The starting design is a 122-residue nanobody that sits against the strands of a fimbrial protein from Pseudomonas, touching it with all three CDR loops. Every structure and outcome here is computed, with effects judged at the predicted interface rather than measured.

Target sequence: MKALLCTALILVSAYSHGQEITIDEVSAPRTIRLVNHDSAASYFRVKFADLPRTLSAAPMKLEQLSWNATRYPYANVTEQLEVCYYPYGEGRGQVKICDDALPGAAGTSSKFNSLRFGHESTVQIIHKIQGDRQTISPAGNDMISLRIAYQ

Starting nanobody: QVQLQESGGGLVQAGGSLRLSCAASGTISIIKLMGWYRQAPGKERELVAGIGIIGNAKYADSVKGRFTISRDNAKNTVYLQMNSLKPEDTAVYYCAVRRRSYTYDESNVDYWGQGTQVTVSS

The predicted pose of the binder on its target:
């Protein structure tokens, strides 16, 4: 199946006629009891129960990942954002592709284009925070949109 | 249990503009996909525009460049700004929402509005 899937991906790309779905998800990173540095992540795991049944059997590719990230709006913190995609899900030895992004901003990255999308695929938005001891909460939610091609 | 309240329809001359609004209320989790469909007499209902949670929009070819969809997530409200209206735009416009995260195919719409009439005279 997996070896056939690699061959089928080449043939499926040649056969694709632009059938697409969009998957939108929302999550919020946790409140942080910051001491010196910490990180909080929003995870977006694909659940095939949220897809049409006939679609879950088709080979799929992530054509575009887009996001609108929240931030921790506190004066004495430095915040960095990273967006990661796990085409095969989280786990030791599994593929992980990441790019830097701006906190509190919308974005996309070509690093995620045309990657495998399937069962257990996961998006992670990571907020990396440094600052003085304090309790900080996100201003809102992290949001993503996955544009998925299939045939 | 979601209720959709549509507003902003009416009669307008060709070349004119209208702005449709649809507010969602009730026992609501976060609404992921919102959109507008239309149905002219004797025709099938068709997607006009859809918008995802991050503001990513999709338009029917017949309305691109003339219509703009937007949403206010805090109010669970979707808007359709319709400019340069043509008699062919005459239809009942339906607000549609989905709580689930996929496709604008109307067979998968979770909630429909009652519809609002838009009439464009020549």
């Amino acid at each position: 199946m997996k070896a056939l899937l690699c061959t089928a991906l080449i043939l499926v790309s040649a056969y694709s006629h632009g059938q697409e779905i969009t998957i939108d998800e929302v999550s919020a990173p946790r409140t942080i009891r910051l001491v010196n540095h910490d990180s909080a992540a929003s995870y977006f795991r694909v659940k095939f129960a949220d897809l049409p049944r006939t679609l879950s059997a088709a080979p799929m590719k992530l054509e575009q990942l887009s996001w609108n990230a929240t931030r921790y709006p506190y004066a004495n913190v430095t915040e960095q954002l990273e967006v990661c995609y796990y085409p095969y899900g989280e786990g030791r030895g599994q593929v992980k592709i990441c790019d830097d992004a701006l906190p509190g901003a919308a974005g996309t990255s070509s690093k995620f284009n045309s990657l495998r999308f399937g069962h257990e695929s996961t998006v992670q938005i990571i907020h990396k925070i440094q600052g003085d001891r304090q309790t900080i909460s996100p201003a809102g939610n992290d949001m993503i949109s996955l544009r998925i091609a299939y045939q | 249990q979601v209720q959709l309240q549509e507003s902003g329809g009416g009669l307008v001359q060709a070349g004119g503009s209208l702005r449709l609004s649809c507010a969602a209320s009730g026992t609501i989790s976060i609404i992921k996909l919102m959109g507008w469909y239309r149905q002219a007499p004797g025709k099938e209902r068709e997607l006009v525009a859809g918008i995802g949670i991050i503001g990513n929009a999709k338009y029917a070819d017949s309305v691109k460049g003339r219509f703009t969809i937007s949403r206010d997530n805090a109010k669970n409200t979707v808007y359709l700004q319709m400019n340069s209206l043509k008699p062919e735009d005459t239809a009942v416009y339906y607000c549609a929402v989905r709580r689930r995260s996929y496709t604008y195919d109307e067979s998968n719409v979770d909630y429909w509005g009652q519809g609002t009439q838009v009439t464009v005279s020549s």

Residues are numbered sequentially along each chain, without an antibody numbering scheme. In CDR1, the binder's Ile30 rests on target Val26, while its Lys32 lies against target Asp24 and forms a salt bridge with Glu25. In CDR2, Ile53 hydrogen-bonds through its backbone to target Asp24 and also touches Val26 and Met143. The binder's Ile54 covers target Ser66, Asn68 and Met143 through Ser145, and its Asn56 hydrogen-bonds to that same Ser145. In CDR3, Ser101 bonds to the target backbone at Ile23 and Asp24, Tyr102 leans on target Asp50, Leu51 and Pro52, and Thr103 meets target Ile21.

Trial 1 puts Y102A in place, and the binder is predicted to bind about as well as before. The tyrosine ring had lain across target Asp50, Leu51 and Pro52, whereas alanine only grazes Thr22. The binder's Ser101 also loses its packing against target Asp24. The ring apparently adds little in this pose, and the starting design remains the running best.

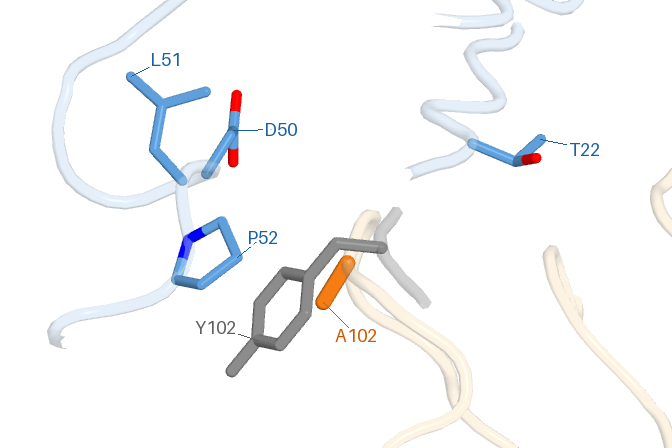
Y102A with target Thr22, Asp50, Leu51 and Pro52, showing the old side chain in gray, the new one in orange and the target's residues in blue. The close-ups each come from a single predicted structure, whose polar contacts are dashed; the text goes by what most predictions agree on, which may be fewer bonds.

In trial 2, I53P diminishes predicted affinity versus the running best. Isoleucine made a backbone hydrogen bond to target Asp24 and nestled against Val26 and Met143, but the proline variant cannot be placed reliably. Proline has no backbone NH and restricts the shape of a loop, either of which could upset this part of CDR2. The mutation is dropped.

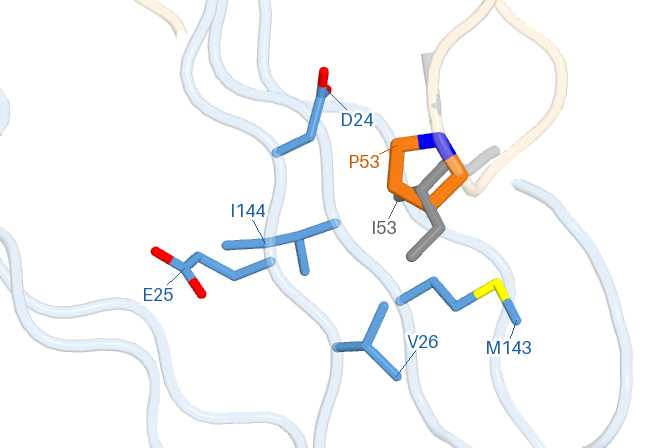
I53P with target Asp24, Val26 and Met143.

Trial 3 examines I53V, and the result is a predicted gain in binding. Valine keeps the backbone hydrogen bond to target Asp24 and touches the same residues, Asp24, Val26 and Met143, so the contacts do not explain the gain. It is branched like isoleucine but one carbon smaller, and may simply fit more comfortably. I53V joins the running best.

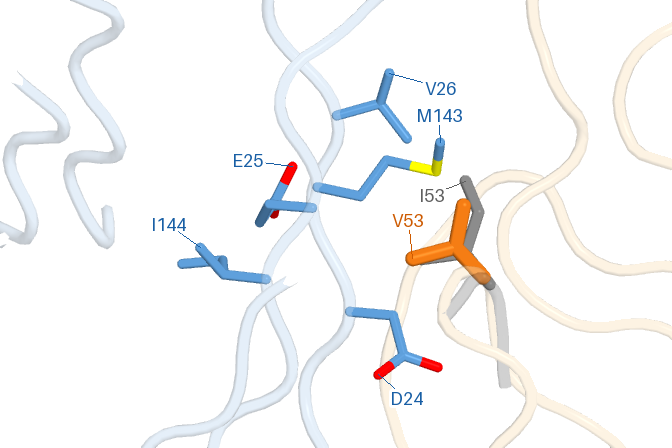
I53V with target Asp24, Val26 and Met143.

For G52S, in trial 4, the computed binding outlook is strongly negative. The binder's Gly52 only brushes target Asp24, and with serine there the complex has no dependable pose. Glycine may matter here for the room it leaves or for the backbone angles it allows, so it can be valuable while touching very little. It stays.

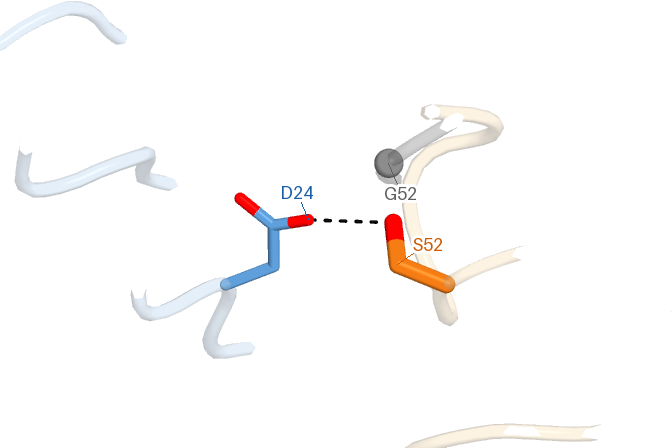
G52S beside target Asp24.

For predicted binding, trial 5's R98S is about neutral. Neither arginine nor serine at this CDR3 position keeps steady contact with the target. Elsewhere, the binder's Leu33 gains contact with target Asp24 as its Lys32 loses it, and its Arg100 gives up a salt bridge to target Asp50. These rearrangements bring no clear net benefit, and the running best keeps Arg98.

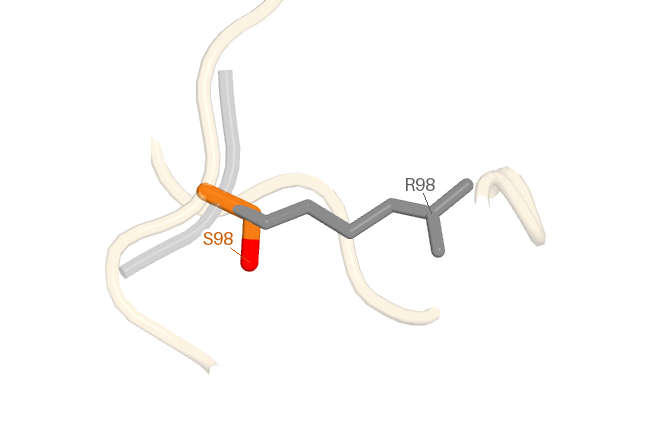
R98S, with no target residue close enough to be drawn.

With I30L in place for trial 6, the binder is expected to bind far worse. Ile30 rested on target Val26, while the leucine variant has no trustworthy placement. The two side chains are the same size and similarly hydrophobic, but isoleucine branches nearer the backbone, which suggests that shape matters at this spot in CDR1. Isoleucine is retained.

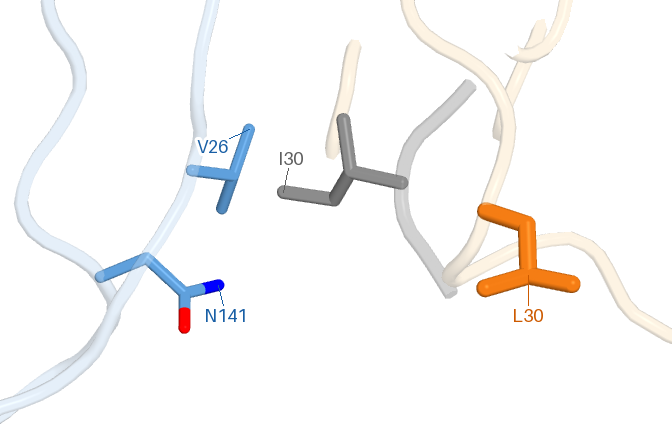
I30L laid onto the earlier design's pose, with target Val26 and Asn141.

In trial 7, V53Y sharply diminishes predicted affinity. Valine sat against target Asp24, Val26 and Met143, and with tyrosine the binding arrangement becomes uncertain. A large aromatic ring is probably too much for a site that takes isoleucine and prefers the smaller valine. The running best keeps Val53.

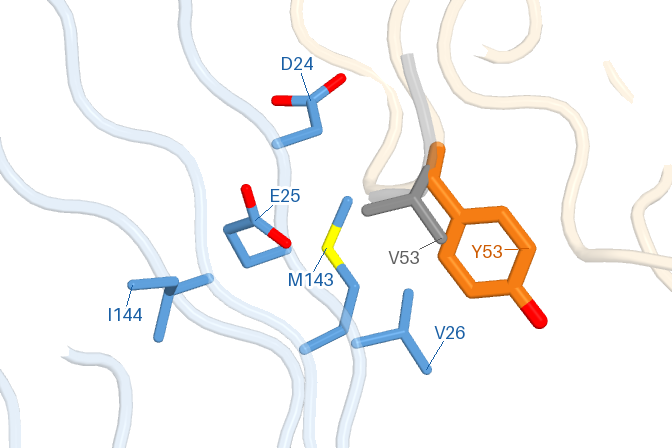
V53Y with target Asp24, Val26 and Met143.

Trial 8 tests K32L, and the result is a loss in modelled binding relative to the running best. Leucine still touches target Asp24 and Glu25 and even reaches Val26, but it cannot replace lysine's salt bridge to Glu25. A backbone hydrogen bond between binder Ser101 and target Asp24 also disappears. Nonpolar contact seems a poor trade for positive charge beside these acidic residues, and the mutation is set aside.

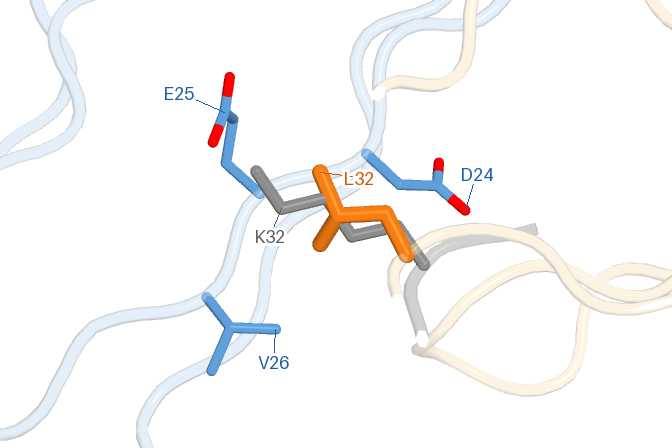
K32L with target Asp24, Glu25 and Val26.

The predicted binding outlook for S101Y, in trial 9, is positive. Serine lay along target Ile23 and Asp24, hydrogen-bonding to the backbone of Asp24. Tyrosine instead settles against target Ile21, Leu51 and Pro52, a hydrophobic group well suited to an aromatic ring.

The pose shifts as well. The binder's Tyr102 leaves target Asp50 and Pro52 and moves against Thr22, where the two backbones form a hydrogen bond. The gain may come from both the new packing and the repositioned neighbor. S101Y is carried forward with I53V.

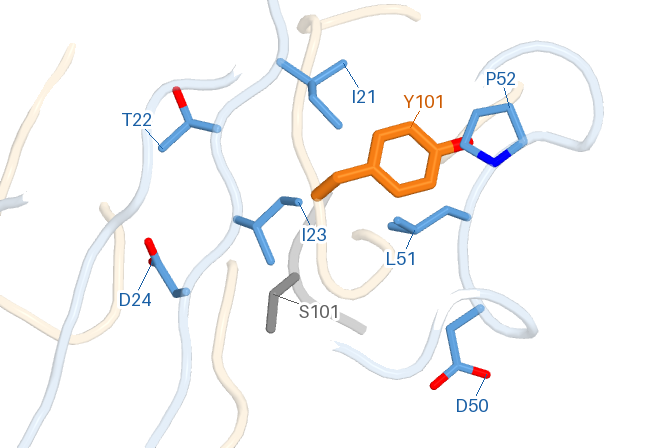
S101Y with target Ile21 through Asp24 and Asp50 through Pro52.

Trial 10's G52D is highly detrimental to predicted binding. Glycine's light touch on target Asp24 gives way to a complex that cannot be modelled with confidence. A negative charge near Asp24 could be repelled, but uncharged serine fared badly too, so crowding or backbone strain is the likelier common cause. The mutation is discarded.

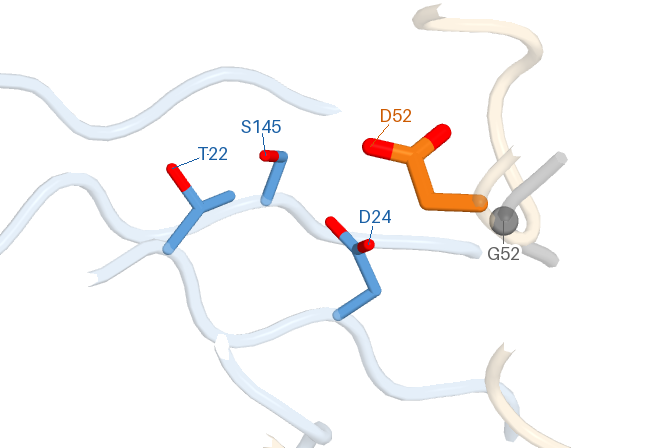
G52D with target Thr22, Asp24 and Ser145.

Trial 11 introduces L33I, and the binder is predicted to bind much worse. Leu33 in CDR1 makes only glancing contact with target Asp24, yet the isoleucine variant finds no convincing pose. So slight a contact does not explain the loss, though branching closer to the backbone might disturb the loop. Leucine stays.

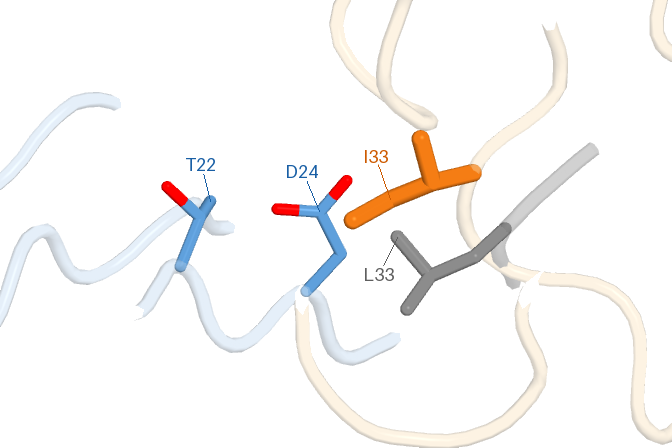
L33I with target Thr22 and Asp24.

With G52Q in trial 12, computed affinity falls far below the running best. Where glycine skimmed target Asp24, glutamine leaves the binder's placement unresolved. Small, acidic and longer neutral side chains have now all done badly here, strengthening the inference that this position needs glycine's compactness or flexibility. The running best is unchanged.

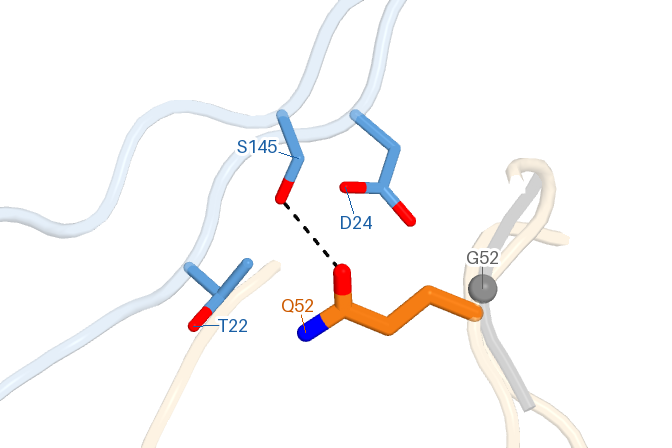
G52Q with target Thr22, Asp24 and Ser145.

Trial 13 looks at Y104F, and the result is a predicted gain over the running best. Neither ring at this CDR3 position holds a steady contact with the target, so the effect of removing the hydroxyl is probably indirect. The binder's Lys32 gains a hydrogen bond to the backbone of target Asp24, its Tyr102 also hydrogen-bonds to Asp24, and its Ile54 reaches target Trp67. The loops may be settling a little differently. Y104F is kept.

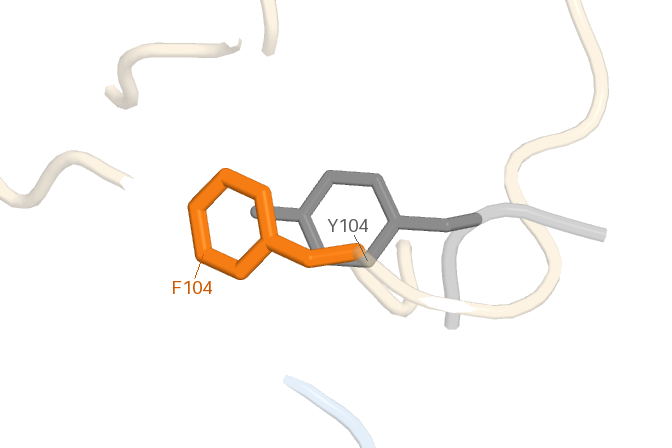
Y104F, with no target residue near enough to appear.

For T103I, in trial 14, the modelled binding outlook is strongly negative. Isoleucine touches target Ile21 as threonine did, but the pose shifts. The binder's Ile30 comes off target Val26, and its Lys32 and Tyr102 lose their hydrogen bonds to target Asp24. A more hydrophobic side chain looks like a natural partner for Ile21, yet its extra bulk may push the rest of the interface out of alignment. Thr103 remains.

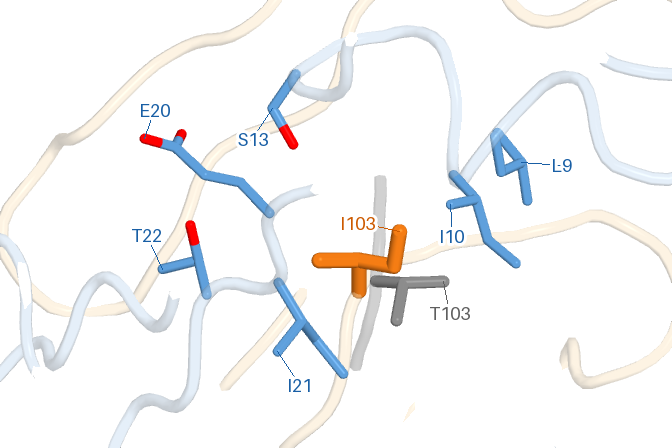
T103I, with the old binder laid onto the new pose, near target Glu20, Ile21 and Thr22.

For expected binding, trial 15's Y102L is severely detrimental. In the running best, Tyr102 lies against target Thr22 and Asp24, pairing backbones with the former and hydrogen-bonding to the latter. Leucine has neither ring nor hydroxyl, and its variant yields no reliable pose. Alanine was tolerated here in trial 1, but that was before S101Y moved this residue, so the tyrosine has plausibly become important in its new setting. It is retained.

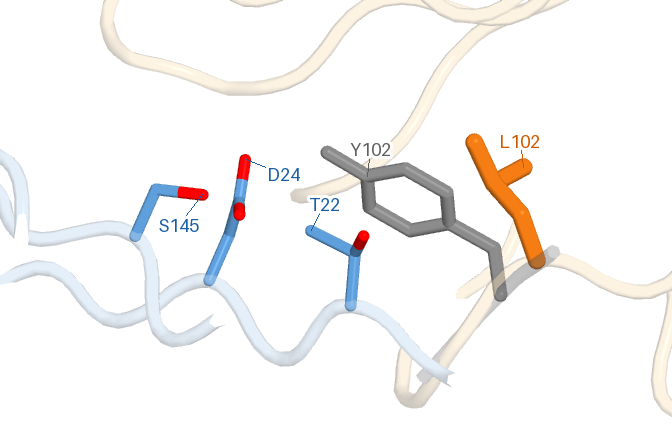
Y102L with target Thr22, Asp24 and Ser145.

With K32R in place for trial 16, the binder is predicted to bind better. Arginine preserves lysine's salt bridge to target Glu25 and its hydrogen bond to the Asp24 backbone, while adding contact with Ile23 and a salt bridge to Asp50. Its longer reach and broad charged tip seem to let it span acidic residues on separate segments of the target.

Nearby, binder Ile30 picks up target Glu25, while binder Arg100 and Tyr101 engage target Asp50, the latter backbone to backbone. The binder's Ile54 loses target Trp67, and its Asn56 loses the hydrogen bond to target Ser145. K32R enters the running best.

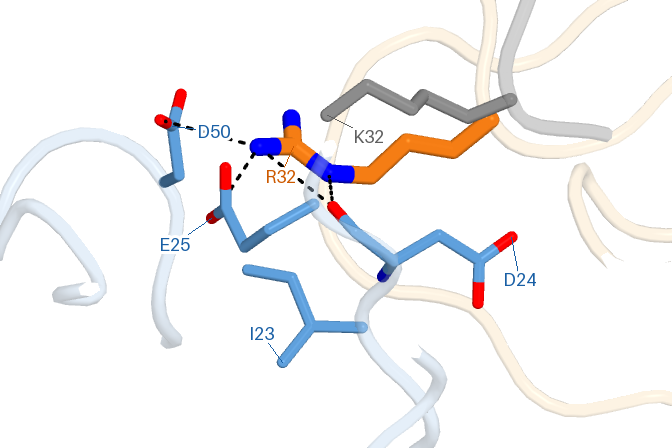
K32R with target Ile23, Asp24, Glu25 and Asp50.

The best design overall combines K32R, I53V, S101Y and Y104F. It is predicted to bind far better than the starting nanobody, and its interface is modelled with confidence.

Final nanobody: QVQLQESGGGLVQAGGSLRLSCAASGTISIIRLMGWYRQAPGKERELVAGIGVIGNAKYADSVKGRFTISRDNAKNTVYLQMNSLKPEDTAVYYCAVRRRYYTFDESNVDYWGQGTQVTVSS

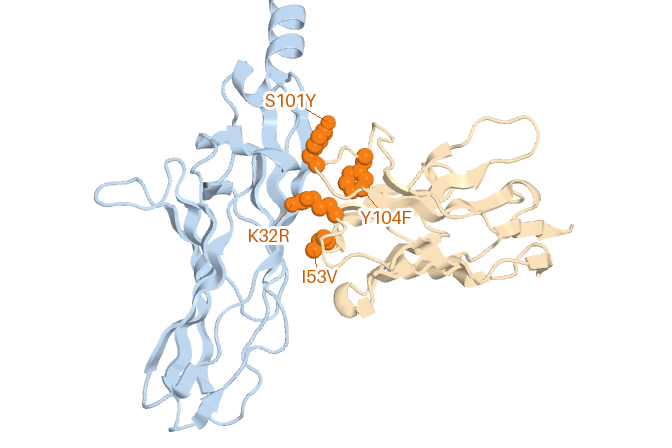
The whole final complex, with the target in pale blue, the binder in pale orange and the side chains that differ from the start as orange spheres.

Against this target, the predictions favor a binder that follows the strand from Ile21 to Val26 and surrounds its Asp24 with hydrogen bonds, here supplied by binder positions 32, 53 and 102. Position 32 does best with a long, positively charged side chain, as arginine reaches both target Glu25 and Asp50. In CDR2, a compact valine at 53 suits the space by target Asp24 and Met143, while Ile54, which was never varied, covers the neighboring strands.

In CDR3, the predictions favor tyrosine at 101 against the target's hydrophobic Ile21, Ile23, Leu51 and Pro52 and, alongside it, tyrosine at 102 on target Thr22 and Asp24. Threonine is preferred at 103, and phenylalanine at 104 appears to help without steady contact of its own.

The changes to avoid, by the same predictions, are adding a side chain at binder Gly52, putting proline or a large ring at 53, removing the charge at 32, and replacing the repositioned Tyr102 with leucine. Mild-looking swaps deserve caution too: I30L, L33I and T103I each bring a large predicted loss, suggesting that this interface depends on the exact shape of a side chain as well as its chemistry.